# A helical minibinder against a DUF6916 domain from Ahniella

A phenylalanine on one of the target's strands offered its ring to the binder, with aliphatic side chains and backbone hydrogen-bonding groups nearby. The target was a DUF6916 domain-containing protein from Ahniella, possibly one domain of a longer chain, and the binder had 85 residues. All structures and binding outcomes here were computed, and none was measured.

Target sequence: MLDLQSVAPEQFDAALNTAFNVSTGGSIQLIEVVRLKSPSPRPQAFSLTFSHPSAHLPQGIYELEHESLGKMAIFLTPIQPDKRGRLFEAVFN

Starting binder: SELENILQQIFSQFERIAREYEDDVEAFLIEYDNIIDTLEEMLAQVDDEEDKKLIKIFMKQVDRIGKPYLENYGGDDARRRRRRR

Modelled complex:
Amino acid sequence: MLDLQSVAPEQFDAALNTAFNVSTGGSIQLIEVVRLKSPSPRPQAFSLTFSHPSAHLPQGIYELEHESLGKMAIFLTPIQPDKRGRLFEAVFN
Amino acid sequence: SELENILQQIFSQFERIAREYEDDVEAFLIEYDNIIDTLEEMLAQVDDEEDKKLIKIFMKQVDRIGKPYLENYGGDDARRRRRRR
């Protein structure tokens, strides 16, 4: 299980454009890692954007697995779809 | 802990939503209700009393952010409109 309390965006940079398996079935692709400005004491706030061509994932907590990062529990919120398909965002402050 | 991490993720998303919908109170109140529903579902699923306390702390923090928006909209009517959706 990836330790998300101390996770840095650099760990996700290497996973850009790769698939994350969803425990309930299927996979989503990490397409963006964005550094955010935050007053938080954490070293770096950031967001992740995942895509799927058509899957509907309601807002919720998902267990994902990545070949190099291992298993993780991520809170995903659907955001406005675009040309890349349906999009889902996680935020880490 | 894993619970604390997921609660922090939920709160981080809510803070971003609050900034993003600063000028769109209806959209904000929909997302606020969704966040509260998620936290209430989590509260119903845990058995440990310390975990319940932690979830309730986060619920109070979410309410603190949402309260000024409710005051601007007259409260009950905005919440009833959200629930019809």
């Amino acid at each position: 299980m990836l330790d998300l309390q101390s996770v840095a965006p650099e760990q996700f940079d290497a996973a850009l454009n790769t698939a994350f398996n969803v425990s309930t079935g299927g996979s989503i692709q990490l397409i963006e890692v964005v550094r955010l400005k935050s007053p938080s004491p954490r070293p770096q706030a950031f967001s992740l954007t995942f895509s799927h061509p058509s899957a509907h994932l309601p807002q919720g907590i998902y267990e994902l697995e990545h070949e190099s990062l291992g298993k993780m529990a991520i809170f995903l919120t659907p955001i406005q779809p675009d040309k890349r398909g349906r999009l889902f965002e996680a935020v880490f402050n | 802990s894993e619970l604390e991490n997921i609660l922090q993720q939920i709160f981080s998303q809510f803070e971003r939503i609050a900034r993003e919908y600063e000028d769109d109170v209806e959209a904000f109140l929909i997302e606020y209700d969704n966040i509260i529903d998620t936290l209430e579902e989590m509260l119903a699923q845990v058995d440990d009393e310390e975990d319940k306390k932690l979830i309730k702390i986060f619920m109070k923090q979410v309410d603190r952010i949402g309260k000024p928006y409710l005051e601007n909209y007259g409260g009950d009517d905005a919440r009833r409109r959200r629930r019809r959706r």

In the starting model, the binder's Ile6, Ile10 and Gln13 in helix 1 and Ile35 in helix 2 surrounded that ring, the target's Phe75. The binder's Gln9 hydrogen-bonded to the backbone of the target's Ala73 and Phe75. Each variant was compared with the parent sequence, meaning the best design up to that point.

## Arginine in place of Asn34

With arginine in place of Asn34, in the binder's helix 2, the design ranked better and became the parent sequence. Both side chains only grazed Gln59 in a target loop. Arginine is longer and positively charged, but no new contact explained the gain.

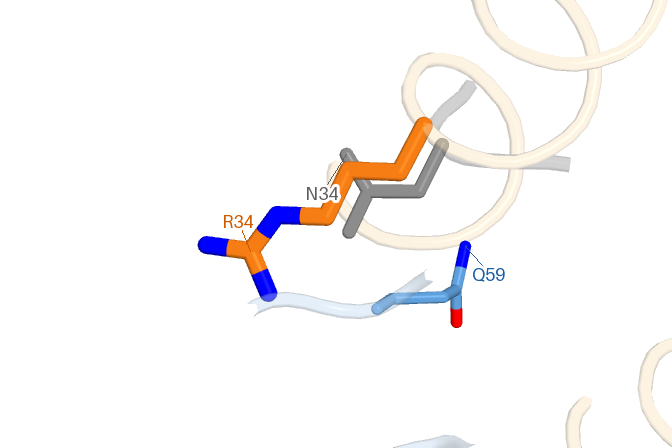
Arginine in place of Asn34 beside Gln59, with the old side chain gray, the new one orange and target residues blue. Each close-up shows one of several predicted models, with close polar atoms joined by dashes; the text follows the consensus of the predictions, so the two can differ.

## Leucine in place of Ile10

Leucine in place of Ile10 was strongly disfavored by the calculation and was dropped. Isoleucine had rested against the target's Phe75, whereas the variant could not be placed reliably on the target. The two residues are isomers, so the position of the branch, closer to the backbone in isoleucine, may have mattered.

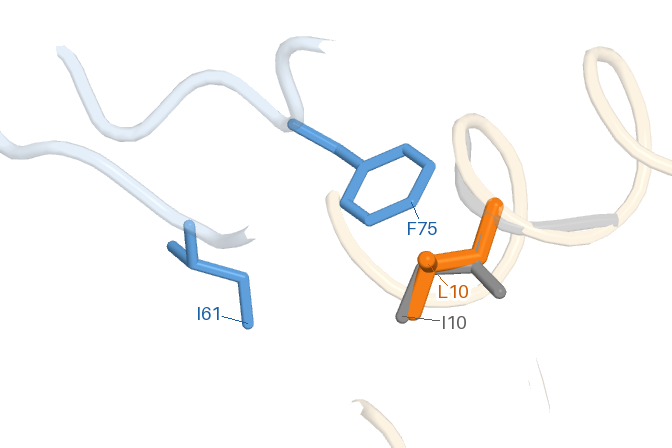
Leucine in place of Ile10, with the target's Ile61 and Phe75.

## Arginine in place of Glu31

The modelled interface improved greatly with arginine in place of Glu31 in helix 2, and the change was kept. Glutamate had brushed the target's Gln59, and arginine made no lasting contact. The binder's Arg34, however, gained a backbone hydrogen bond with Gln59. The benefit may have been indirect, with the charge reversal letting this helix settle against the loop.

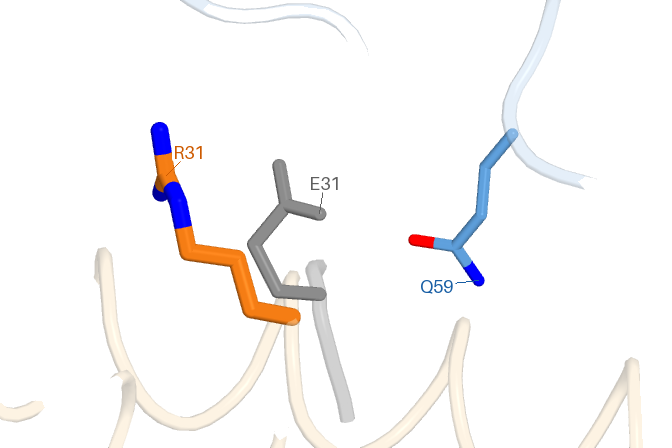
Arginine in place of Glu31, with the target's Gln59.

## Serine in place of Asn5 and alanine in place of Ser12

Serine in place of Asn5, together with alanine in place of Ser12, was predicted to bind more tightly, and both were carried forward. Asn5 had leaned on the target's Leu4, while serine only skimmed Leu4 and Gln5. Alanine gave up Ser12's hydrogen bonds to the target's Asn93 but stayed against Val91 and Asn93.

The binder's Ser1 also gained a backbone hydrogen bond with the target's Gln5, and its Glu2 met Ala73. Smaller side chains may have let helix 1 sit closer, although neither change could be credited alone.

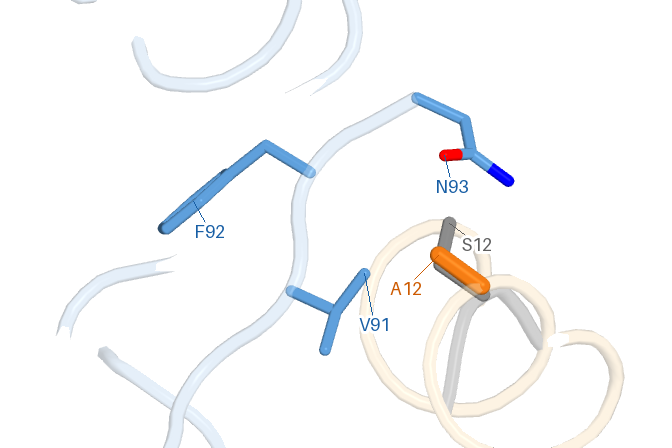
Alanine in place of Ser12, with the target's Val91, Phe92 and Asn93.

## Aspartate in place of Ser5 and isoleucine in place of Arg16

The variant with aspartate in place of Ser5 and isoleucine in place of Arg16 ranked far worse and was discarded. Aspartate hydrogen-bonded to the target's Gln5 but brought a negative charge close to its Asp3. Isoleucine kept Arg16's contact with the target's Val91 and lost the salt bridge to Glu89.

The binder's Ser1 lost its bond to Gln5, and its Gln13 switched from the backbone of Glu89 to the side chain. Charge repulsion or a poorly fitting isoleucine could each have contributed.

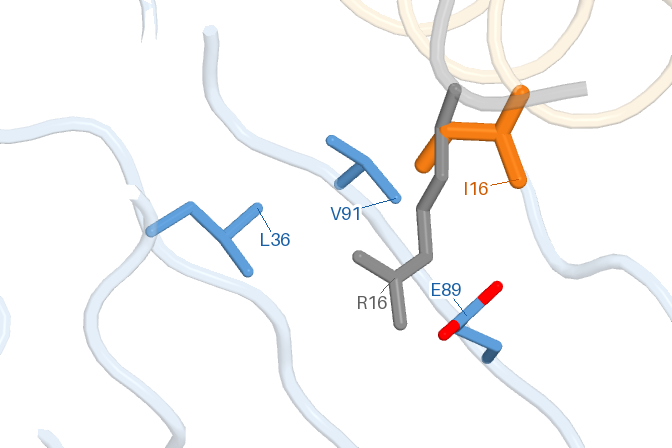
Isoleucine in place of Arg16, with the target's Leu36, Glu89 and Val91.

## Methionine in place of Glu4

Methionine in place of Glu4 left the ranking about the same, so the parent sequence stood. A hydrogen bond to the target's Gln5 gave way to simple contact with the same residue, suggesting that the bond was replaceable.

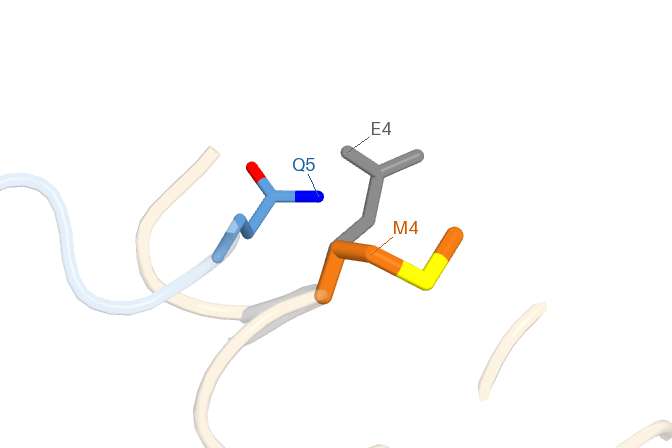
Methionine in place of Glu4, with the target's Gln5.

## Proline in place of Ala12

The modelled interface deteriorated sharply with proline in place of Ala12, which was not kept. Proline still met the target's Asn93 but lost Val91, and the binder's Ile6 parted from the target's Ile74. Lacking a backbone amide hydrogen, proline probably distorted the main binding helix.

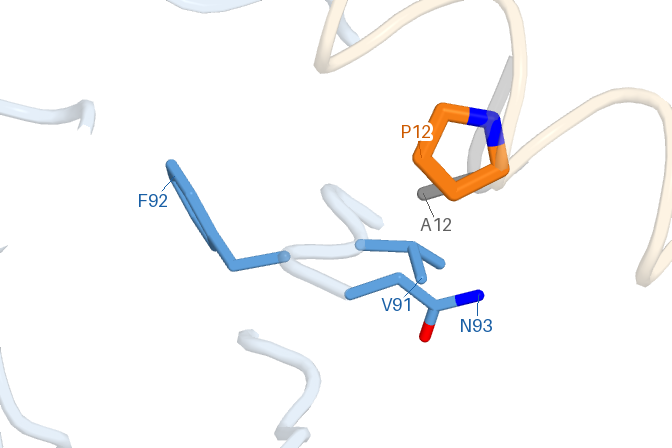
Proline in place of Ala12, with the target's Val91, Phe92 and Asn93.

## Leucine in place of Glu15 and isoleucine in place of Arg16

Leucine in place of Glu15, combined with isoleucine in place of Arg16, was predicted to bind much more weakly and was rejected. Glutamate's hydrogen bond to the target's Asn93 disappeared, and leucine found no steady partner. Isoleucine again touched Val91 without reaching Glu89. A new contact between the binder's Thr38 and the target's Phe75 did not compensate. Isoleucine had now appeared in two poor variants, but never alone, so its share remained uncertain.

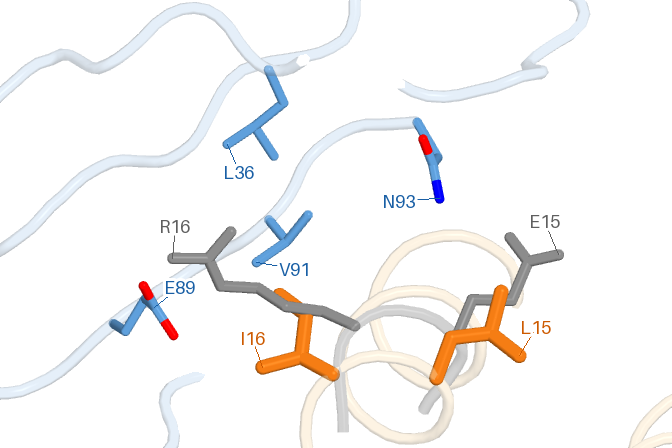
Leucine in place of Glu15 and isoleucine in place of Arg16, with the target's Leu36, Glu89, Val91 and Asn93.

## Phenylalanine in place of Gln13 and tyrosine in place of Arg16

The calculation heavily disfavored phenylalanine in place of Gln13 with tyrosine in place of Arg16, and neither was retained. Phenylalanine still lay against the target's Phe75 and Thr77 but could not make glutamine's hydrogen bonds to Thr77 and the Glu89 backbone. Tyrosine contacted Glu89 and Val91 without a salt bridge.

Although the binder's Arg19 reached the target's Pro39, its Ile6 lost Ile74 and its Ile35 lost Phe75. Two large rings a helical turn apart may have displaced the binder.

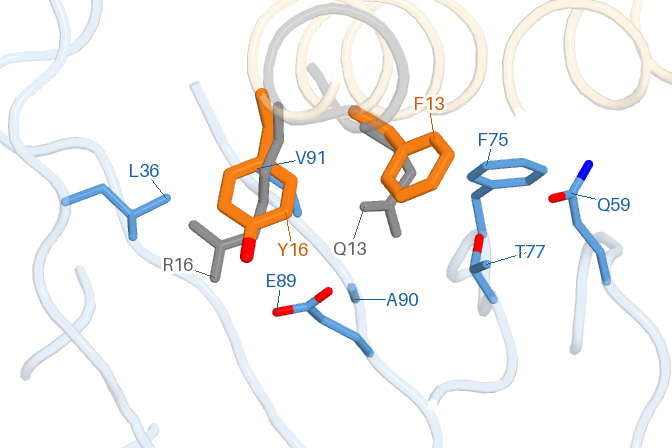
Phenylalanine in place of Gln13 and tyrosine in place of Arg16, with target residues including Phe75, Thr77, Glu89 and Val91.

## Methionine in place of Arg16

With methionine in place of Arg16, predicted binding was essentially unchanged, and arginine stayed. The flexible, neutral chain lay along the target's Glu89 and Val91 as arginine had. The salt bridge thus appeared dispensable, and its loss alone was unlikely to explain the isoleucine and tyrosine variants.

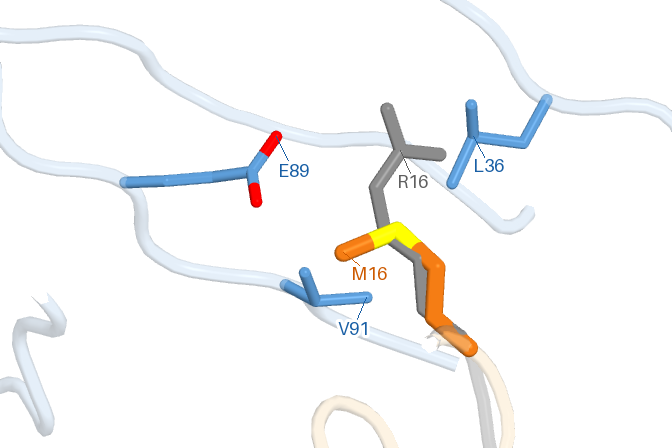
Methionine in place of Arg16, with the target's Leu36, Glu89 and Val91.

## Aspartate in place of Glu4 and glycine in place of Ser5

Aspartate in place of Glu4 and glycine in place of Ser5 together ranked far worse and were set aside. Aspartate preserved the hydrogen bond to the target's Gln5, which glycine just brushed. The binder's Glu2 lost the target's Ala73, while its Thr38 gained Phe75. Both new residues form helices less readily than those they replaced, so the start of helix 1 may have frayed.

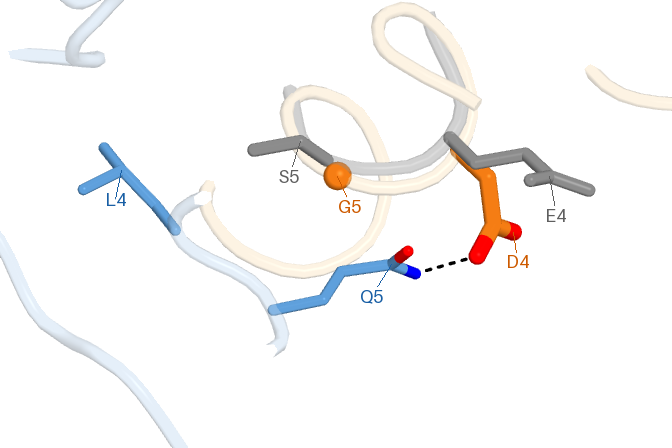
Aspartate in place of Glu4 and glycine in place of Ser5, with the target's Leu4 and Gln5.

## Valine in place of Ile10

Valine in place of Ile10 was neither favored nor disfavored, and the parent sequence was retained. It kept the contact with the target's Phe75, although the binder's Ile6 slipped off Ile74. Valine shares isoleucine's branch at the beta carbon and leucine does not, which supported the idea that shape mattered here.

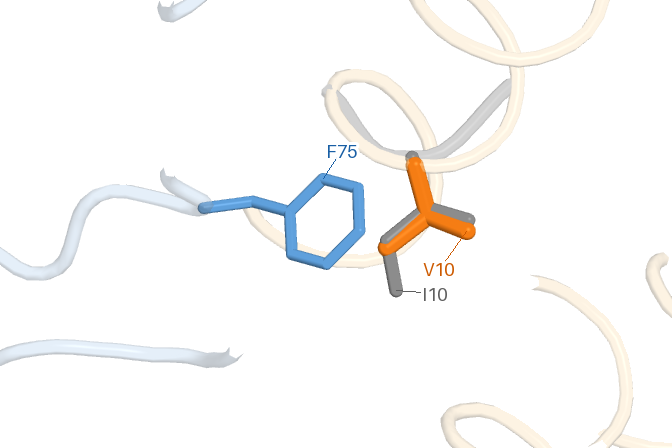
Valine in place of Ile10, with the target's Phe75.

## Methionine in place of Ala12

Methionine in place of Ala12 was predicted to weaken binding greatly and was abandoned. It touched the target's Val91 and Asn93 just as alanine had, so the contacts did not explain the loss. One plausible reading was that the space suited only a small side chain.

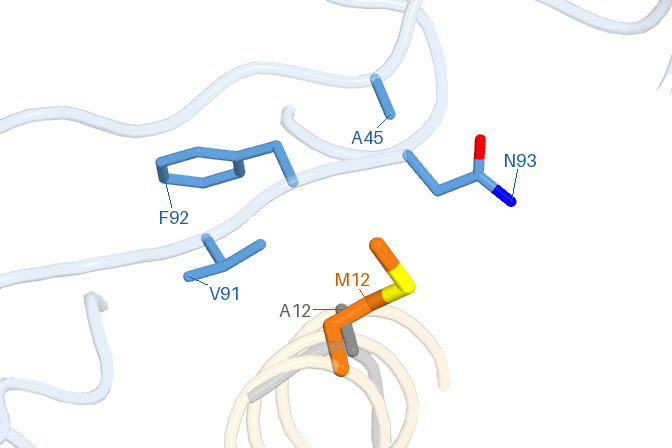
Methionine in place of Ala12, with the target's Ala45, Val91, Phe92 and Asn93.

## Histidine in place of Arg16

Histidine in place of Arg16 was favored by the calculation and entered the parent sequence. Its ring left the target's Glu89 and lay against Leu36 and Val91. Elsewhere, the binder's Ser5 and Gln8 engaged the target's Gln5, the latter through a hydrogen bond, and its Thr38 met Phe75. The compact ring perhaps suited this aliphatic patch, reaching Leu36 as the other residues tried here had not.

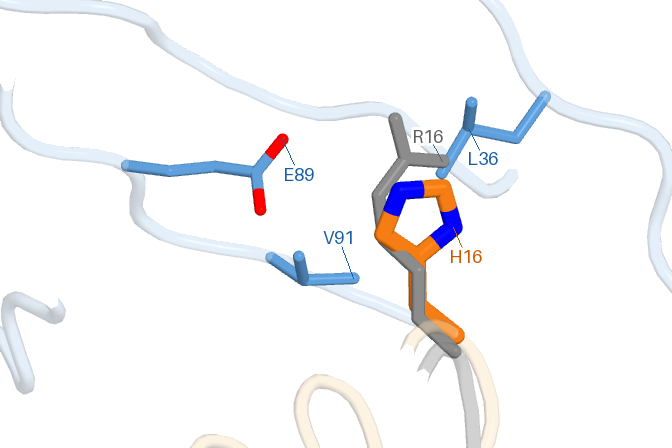
Histidine in place of Arg16, with the target's Leu36, Glu89 and Val91.

## Tryptophan in place of Gln8 and tyrosine in place of Arg34

With tryptophan in place of Gln8 and tyrosine in place of Arg34, the modelled interface deteriorated badly, and both were dropped. Tryptophan lost glutamine's hydrogen bond and only grazed the target's Gln5. Tyrosine kept the backbone hydrogen bond with Gln59 but not arginine's close fit against it. Either ring may have been a poor match for these polar loop residues.

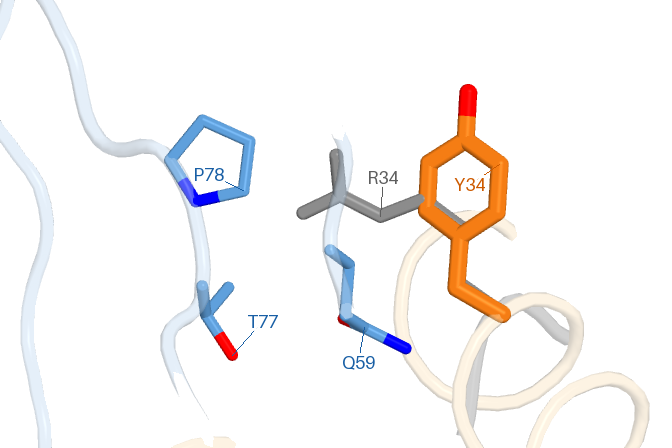
Tyrosine in place of Arg34, with the target's Gln59, Thr77 and Pro78.

## Tyrosine in place of Ile57

Tyrosine in place of Ile57 ranked about level with the parent sequence and was not adopted. Neither residue, in the binder's helix 3, made a persistent contact with the target, which probably explained the indifference.

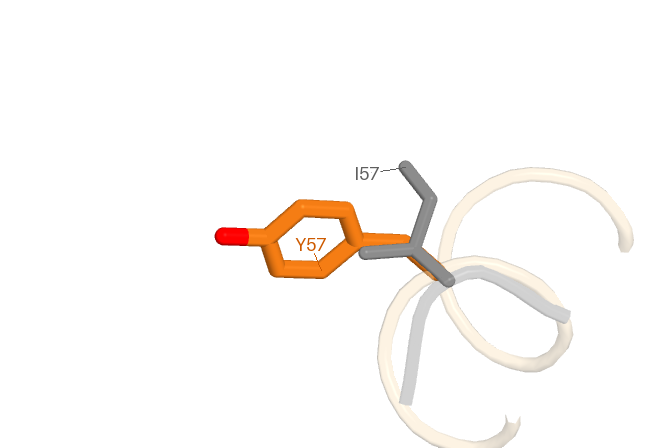
Tyrosine in place of Ile57, with no target residue near enough to be drawn.

## What the predictions favor

The best design carried Ser5, Ala12, His16, Arg31 and Arg34 as its changes. It ranked far better than the starting binder, and its interface was predicted with confidence.

Final binder: SELESILQQIFAQFEHIAREYEDDVEAFLIRYDRIIDTLEEMLAQVDDEEDKKLIKIFMKQVDRIGKPYLENYGGDDARRRRRRR

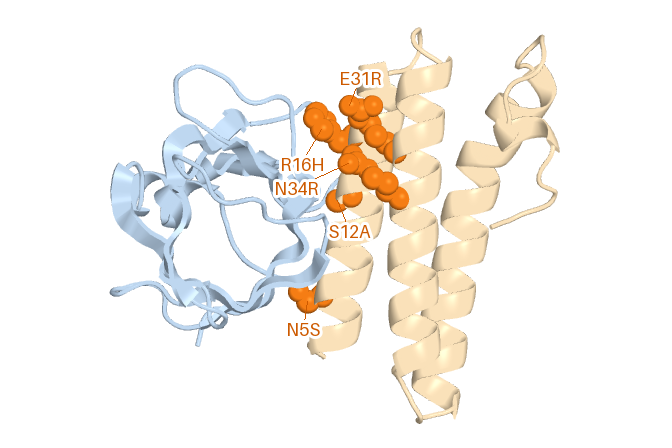
The final complex, with the target pale blue, the binder pale orange and the changed side chains as orange spheres.

The predictions favor a hydrophobic center on the target's Phe75, covered by a beta-branched isoleucine or valine at binder position 10, with Ile35 and Thr38 alongside. The binder's Ile6 and Met42 extend this cover to the target's Ile61. Polar anchors accompany it: Gln9 and Gln13 bond to the target's backbone, Glu15 to Asn93 and Gln8 to Gln5, though none was tested alone.

Near the target's Val91, the calculation prefers a small residue at binder position 12 and histidine at 16, where a salt bridge appears unnecessary. It also favors arginines at 31 and 34 near the target's Gln59, and serine at 5 when paired with Ala12.

The predictions argue against leucine at binder position 10 and proline or methionine at 12. Evidence from paired changes also cautions against an acid at 5 near the target's Asp3, weak helix formers at the start of helix 1, and large rings or aliphatic side chains replacing the polar anchors.